The starting design is a 69-residue minibinder that rests two helices against quercetin 2,3-dioxygenase from Thermaceae. Its first helix lies across the target's strands and adjoining loops, while its second reaches toward the target's N-terminal segment.

Target sequence: MDVFPAWFMAFKQVEIWPGMDMAVLSGHKGQVGFAQVAEETFVPEHAHDGQWGVVLEGQVEFVIGGETRVFRKGDYYHIPAGVPHSARLAAGTAFIDVWENQRFPADRLK

Starting design: MTREEIREELFEIITDVLGDVYKEAKEAGDKPAMEAAEEAKDNLVKDVRNDGVDVKEFAEKLDKAFEEA

Structure prediction before any mutation:
């Protein structure tokens, strides 16, 4: 059974990175992103304000500040503001990310 | 940060965001959007409970956010 079967399809998916469609919802405290990747996916190194997350299925290999860490189902992660990071997501990985700010402007999410 | 602190921060933001989405849909009279927000709440609670999180407390926070909308 898919991790986000009904409620994932209820929200518009936007390709925020090549190969990664994500539903991004905005509130006054920040944003929440929901995604599941079909294929192995790479997120290139970048930095932004603080990010939190949880892996719901599969695996994410993060490089955070030059240190490699692997997160699997049930693992929570925190990427401090301004810390460069990249990621390799295994095929089928599902996860929730949250940001403490408006990481993606509204016109990008149309 | 501890696993529990990360979890608490993540859930606080999720609760706020879903509550705001529901509130905006309710104010607009957009019943399909209200139903989508409730379905997202229910599925998120289901998905997170397998992680050993106290799903009851999380669900109560979400219910309160929806009630206040």
């Amino acid at each position: 059974m898919d991790v986000f079967p009904a409620w994932f399809m209820a929200f518009k998916q936007v390709e925020i990175w090549p190969g990664m469609d994500m539903a991004v919802l905005s509130g006054h405290k920040g944003q929440v992103g929901f995604a599941q990747v079909a294929e192995e996916t790479f997120v290139p190194e970048h930095a932004h304000d603080g990010q939190w997350g949880v892996v719901l299925e599969g695996q994410v290999e993060f490089v955070i500040g030059g240190e490699t860490r692997v997160f699997r189902k049930g693992d929570y992660y925190h990427i401090p503001a301004g810390v460069p990071h990249s990621a390799r997501l295994a095929a089928g990985t599902a996860f929730i990310d949250v940001w403490e700010n408006q990481r993606f402007p509204a016109d990008r999410l149309k | 940060m501890t696993r529990e602190e990360i979890r608490e921060e993540l859930f606080e933001i999720i609760t706020d965001v879903l509550g705001d989405v529901y509130k905006e849909a309710k104010e607009a009279g957009d019943k399909p959007a209200m139903e989508a927000a409730e379905e997202a709440k229910d599925n998120l609670v289901k998905d997170v409970r397998n992680d050993g999180v106290d799903v009851k407390e999380f669900a109560e926070k979400l219910d309160k956010a929806f009630e206040e909308a």

On the binder's first helix, I6, L10, I13 and V17 cover a surface that includes target Y76, W52, V98 and V32, and binder D16 and D20 hydrogen-bond to the target loop around H28. The second helix leans on target W7. Every structure described here is a prediction, and every statement about binding is inferred from those predictions without any measurement. Each step edits the template, meaning the best design so far.

The first step, V17->S + E39->W, lowers computed binding. In the template, binder V17 nestles among target L25, S26, G27, Q31 and V32, and binder E39 lies against target W7. The variant cannot be placed reliably on the target. A small polar serine plausibly fills the valine's niche poorly, although the bulky tryptophan could also be responsible.

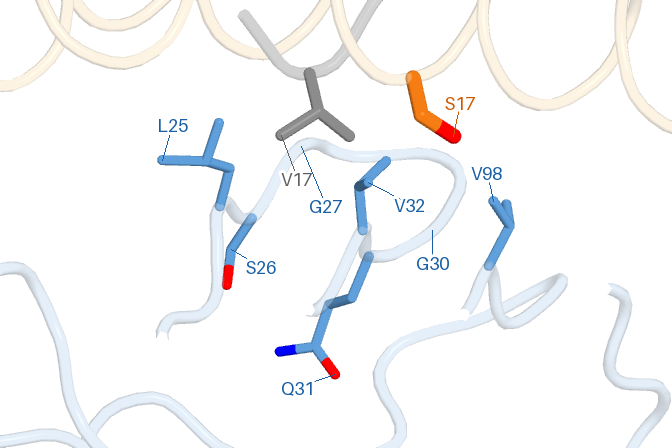
V17->S beside target L25, G27 and V32, with the old side chain in gray, the new one in orange and target residues in blue. Dashes in these pictures mark polar contacts in a single prediction; only those that persist from model to model count as bonds in the text.

With D20->H, predicted affinity falls. Binder D20 rests on target G27 and hydrogen-bonds to both the backbone and side chain of target H28. The variant's placement is uncertain, but a larger, mostly neutral ring probably cannot reproduce the carboxylate's hold on this loop.

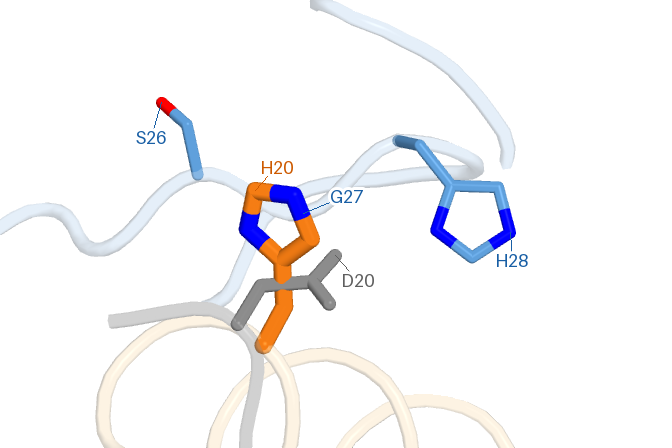
D20->H beside target S26, G27 and H28.

The pair I13->T + A36->F is predicted to be neutral. Binder I13 contacts target W52, V98 and E100, of which threonine keeps only V98, while phenylalanine settles onto target A10 and F11, which alanine only grazes. Polar contacts with target H28 and K29 also rearrange. Gains and losses may cancel, and the starting design remains the template.

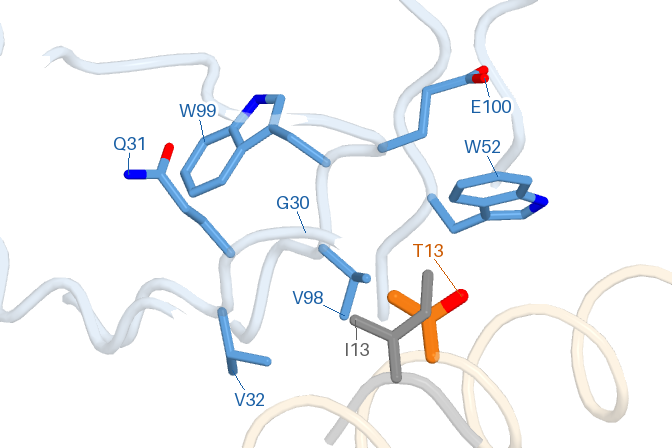
I13->T among target W52, V98 and E100.

Under D51->L, computed binding goes up sharply. The aspartate, on the binder's second helix, touches only target G74, whereas leucine also reaches target L56 and K73. Replacing a carboxylate with hydrocarbon probably extends the nonpolar interface and eases the cost of excluding water, enough to outweigh the loss of polar contacts from binder E12 and D16. This variant becomes the template.

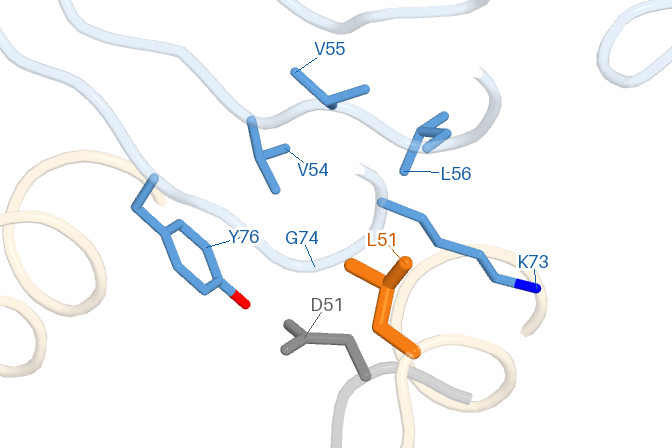
D51->L near target L56, K73 and G74.

The edit E9->I leaves predicted affinity about where it was. Both side chains lie against target W52, and isoleucine removes a negative charge that sits close to target E100. Relieving that repulsion is apparently insufficient, and the edit is not kept.

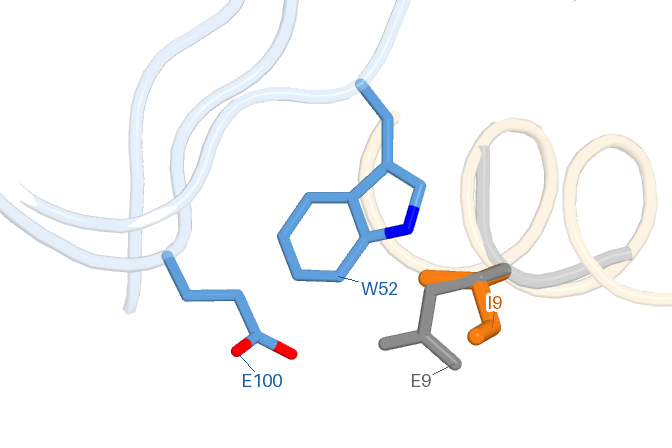
E9->I with target W52 and E100.

Next comes E9->K + P32->E, and predicted affinity rises greatly. Lysine preserves the contact with target W52 and forms a salt bridge to target E100, turning repulsion into attraction. Binder position 32 has no steady contact before or after. Given the neutral isoleucine result, the salt bridge is the likeliest explanation, though the edits are not tested separately. Both enter the template.

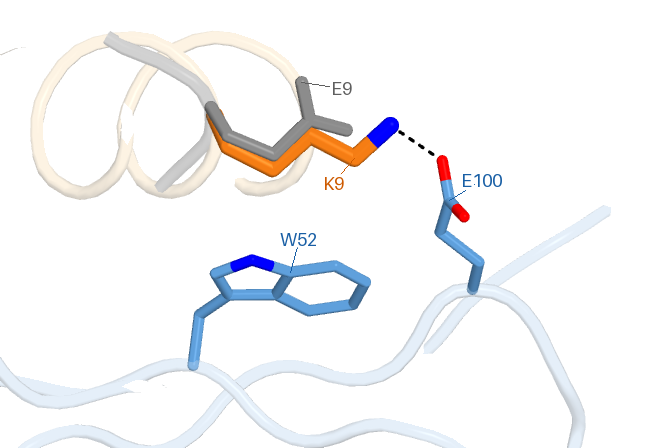
E9->K with target W52 and E100.

For D47->L, computed binding is essentially unchanged. In the template, binder D47 lies against target L56, while leucine meets target V3 and F4 instead. One patch seems to be exchanged for another without net benefit, so the aspartate stays.

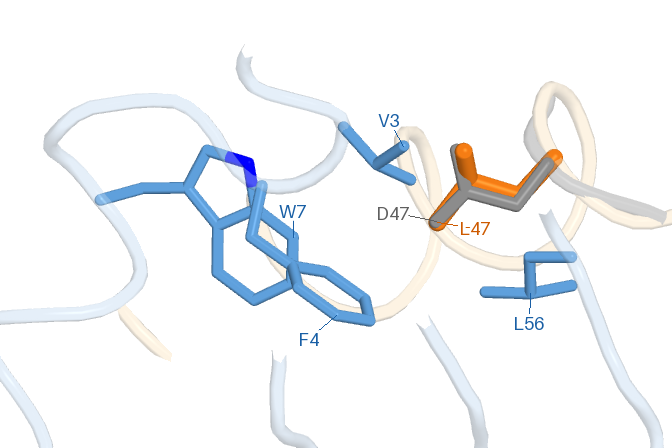
D47->L near target V3, F4 and L56.

The step R3->M + L51->Y is predicted to be strongly deleterious. Methionine stays against target Y76 but loses the arginine's hydrogen bond to the target G74 backbone and its salt bridge to target D75. Tyrosine retains target L56 and K73 but loses G74. Its large, rigid ring may fit poorly where leucine sits comfortably, although this step cannot apportion the loss.

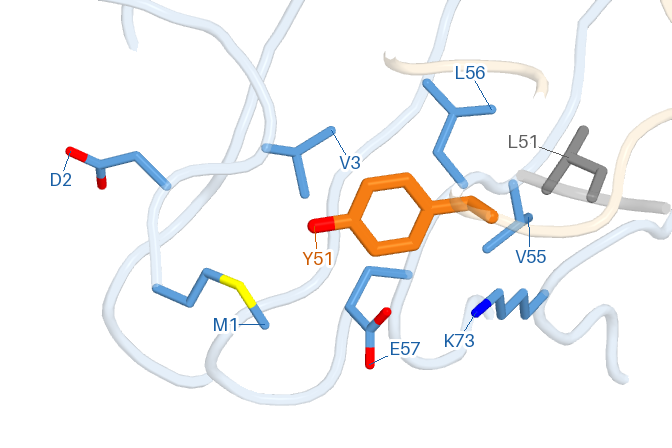
L51->Y near target V55, L56 and K73.

With A33->I + V48->F, computed binding goes up. Neither original residue contacts the target steadily. Isoleucine now reaches target A10 and F11, and phenylalanine reaches target V54 and I96, although binder I13 gives up some contacts. Both larger side chains appear to cover nonpolar surface that the smaller ones miss. Their separate contributions are unknown, and they are carried forward together.

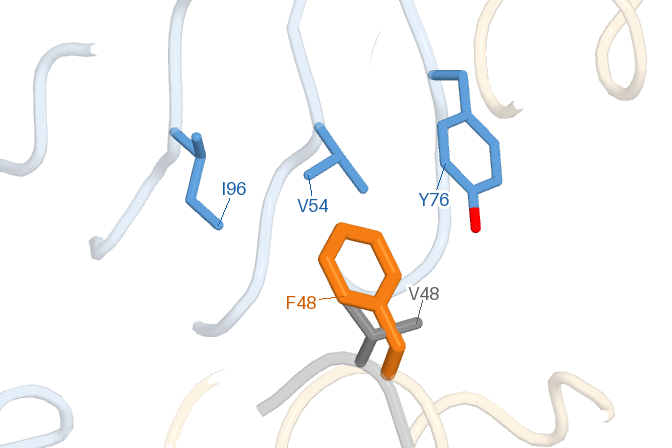
V48->F among target V54, Y76 and I96.

Predicted affinity holds steady after A40->L + D47->N. Leucine loses the alanine's contact with target W7 and only brushes target L25 and F34. Asparagine lies against target L56 as aspartate does, which suggests that charge matters little there. Binder N43 shifts its hydrogen bond from target W7 to the target V3 backbone. Neither edit is retained.

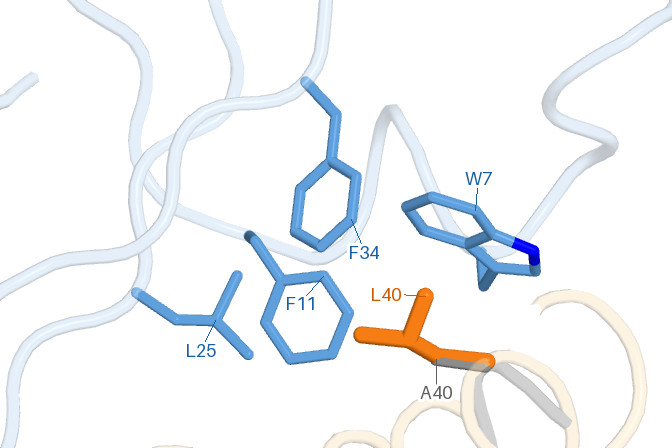
A40->L among target W7, L25 and F34.

The combination R7->I + D16->A is predicted to be neutral, leaving the template as it is. Isoleucine keeps the arginine's contact with target Y76. Alanine still touches target K29 but gives up the hydrogen bonds to target H28 and the K29 backbone. Those bonds may be worth little because water can supply similar ones.

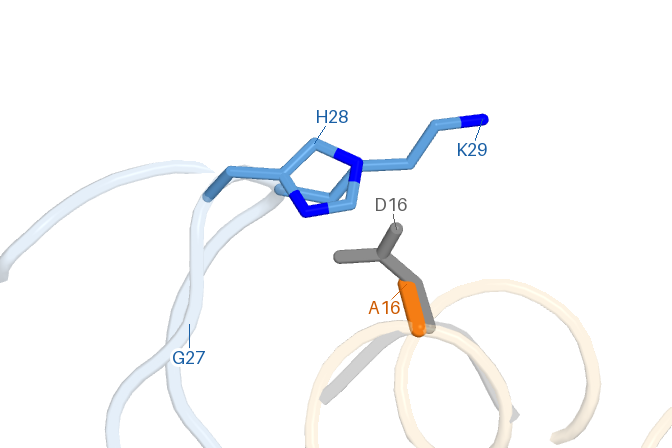
D16->A beside target G27, H28 and K29.

After I6->Y + R7->D, computed binding goes down steeply. Tyrosine meets the same target residues as isoleucine (W52, Y76, Y77 and H78), and aspartate stays on target Y76 while adding a hydrogen bond to it, so the direct contacts do not explain the decline. Nearby, binder M1 loses target H78 and binder L10 loses target G53, which may indicate a displaced first helix.

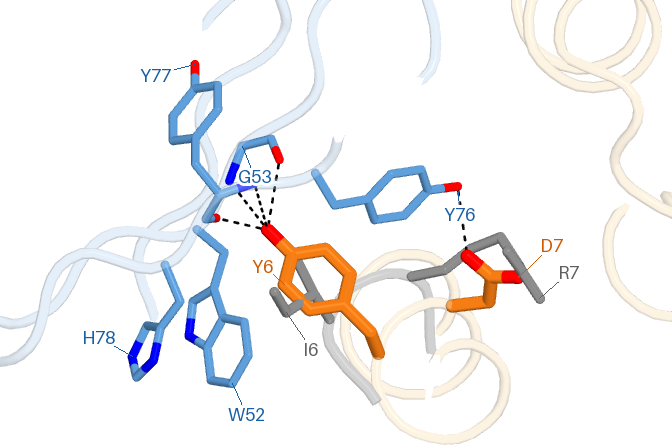
I6->Y + R7->D with target W52, Y76, Y77 and H78.

The pair R7->M + I33->Y is predicted to be deleterious. Methionine preserves the contact with target Y76, whereas tyrosine keeps target F11 but loses A10. Because a nonpolar residue at binder position 7 is tolerated in an earlier step, a poor fit of the tyrosine against the target helix is the more plausible cause.

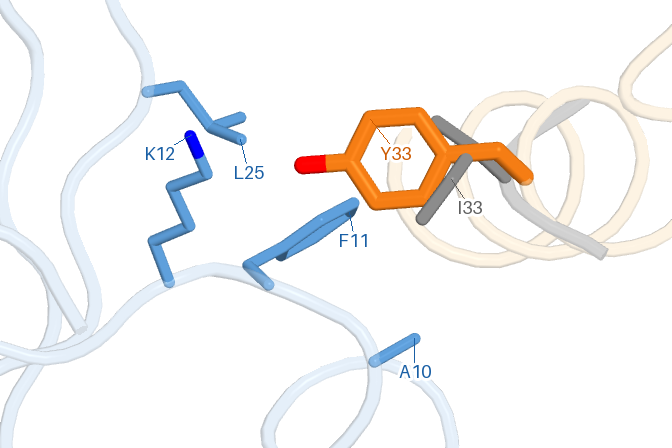
I33->Y near target A10 and F11.

Computed binding scarcely moves with I13->V + E32->D. Valine keeps the isoleucine's contacts with target K29 and V98, so a shorter branched side chain seems adequate. Binder E32 only skims target A10, leaving aspartate little to lose. The template is unchanged.

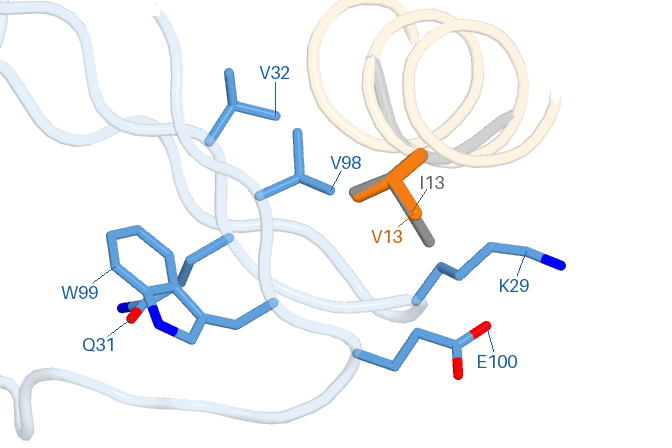
I13->V among target K29, V32 and V98.

Under L18->K + I33->T, predicted affinity falls sharply. In the template, binder L18 lightly touches target L25 and binder I33 covers target A10 and F11. The variant has no dependable modelled position. Threonine may suit that nonpolar patch poorly, and lysine may bring charge into a greasy region or disturb the binder's own fold, but these possibilities cannot be separated.

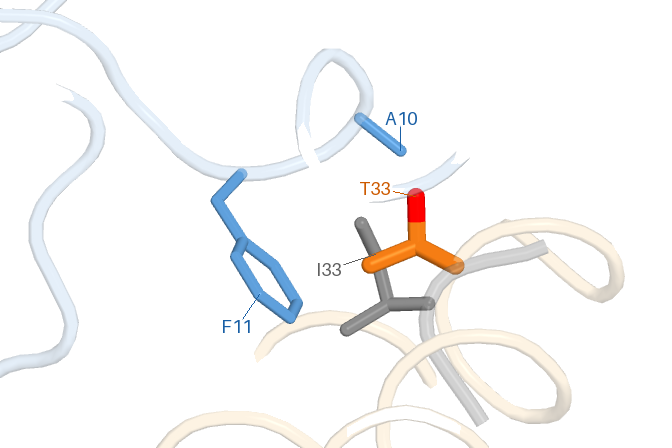
I33->T near target A10 and F11.

The edit R3->F is predicted to be neutral and is not kept. Phenylalanine remains against target Y76 while losing the hydrogen bond to the target G74 backbone. That bond therefore seems dispensable, which points toward the tyrosine as the main liability in R3->M + L51->Y.

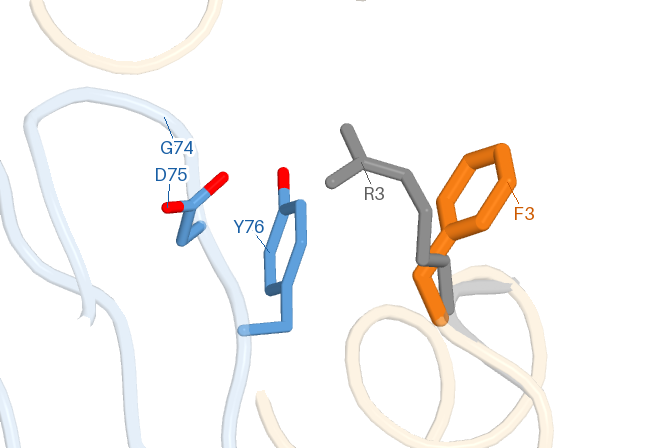
R3->F beside target G74, D75 and Y76.

The best design in the series carries E9->K + P32->E + A33->I + V48->F + D51->L. Its interface is confidently modelled, and its computed binding is far above that of the start.

Final design: MTREEIREKLFEIITDVLGDVYKEAKEAGDKEIMEAAEEAKDNLVKDFRNLGVDVKEFAEKLDKAFEEA

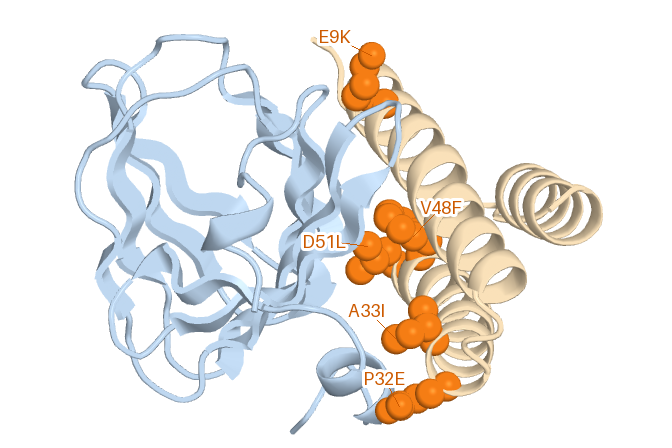
The whole final complex, with the target in pale blue, the binder in pale orange and side chains that differ from the start as orange spheres.

Against this target, the predictions favor a broad nonpolar face with a few well-placed charges. On the binder's first helix, I6, L10 and V17 supply aliphatic side chains to the surface running from target Y76 and W52 to L25 and V32. Lysine is favored at binder position 9, opposite target E100, and aspartate at position 20, against target H28. On the second helix, the clearest preference is for leucine at position 51, beside target L56. Isoleucine at binder position 33 and phenylalanine at 48 are favored as a pair, covering target A10 and F11, and target V54 and I96, respectively.

Binder positions 3, 7, 13, 16 and 47 accept some substitutions with little predicted effect. The predictions disfavor histidine at position 20 and, on the less direct evidence of paired edits, polar or charged replacements at 17, 18 and 33 and tyrosine at 6, 33 or 51. Added bulk appears most useful where it reaches uncovered nonpolar surface, and risky where an aliphatic side chain already fits.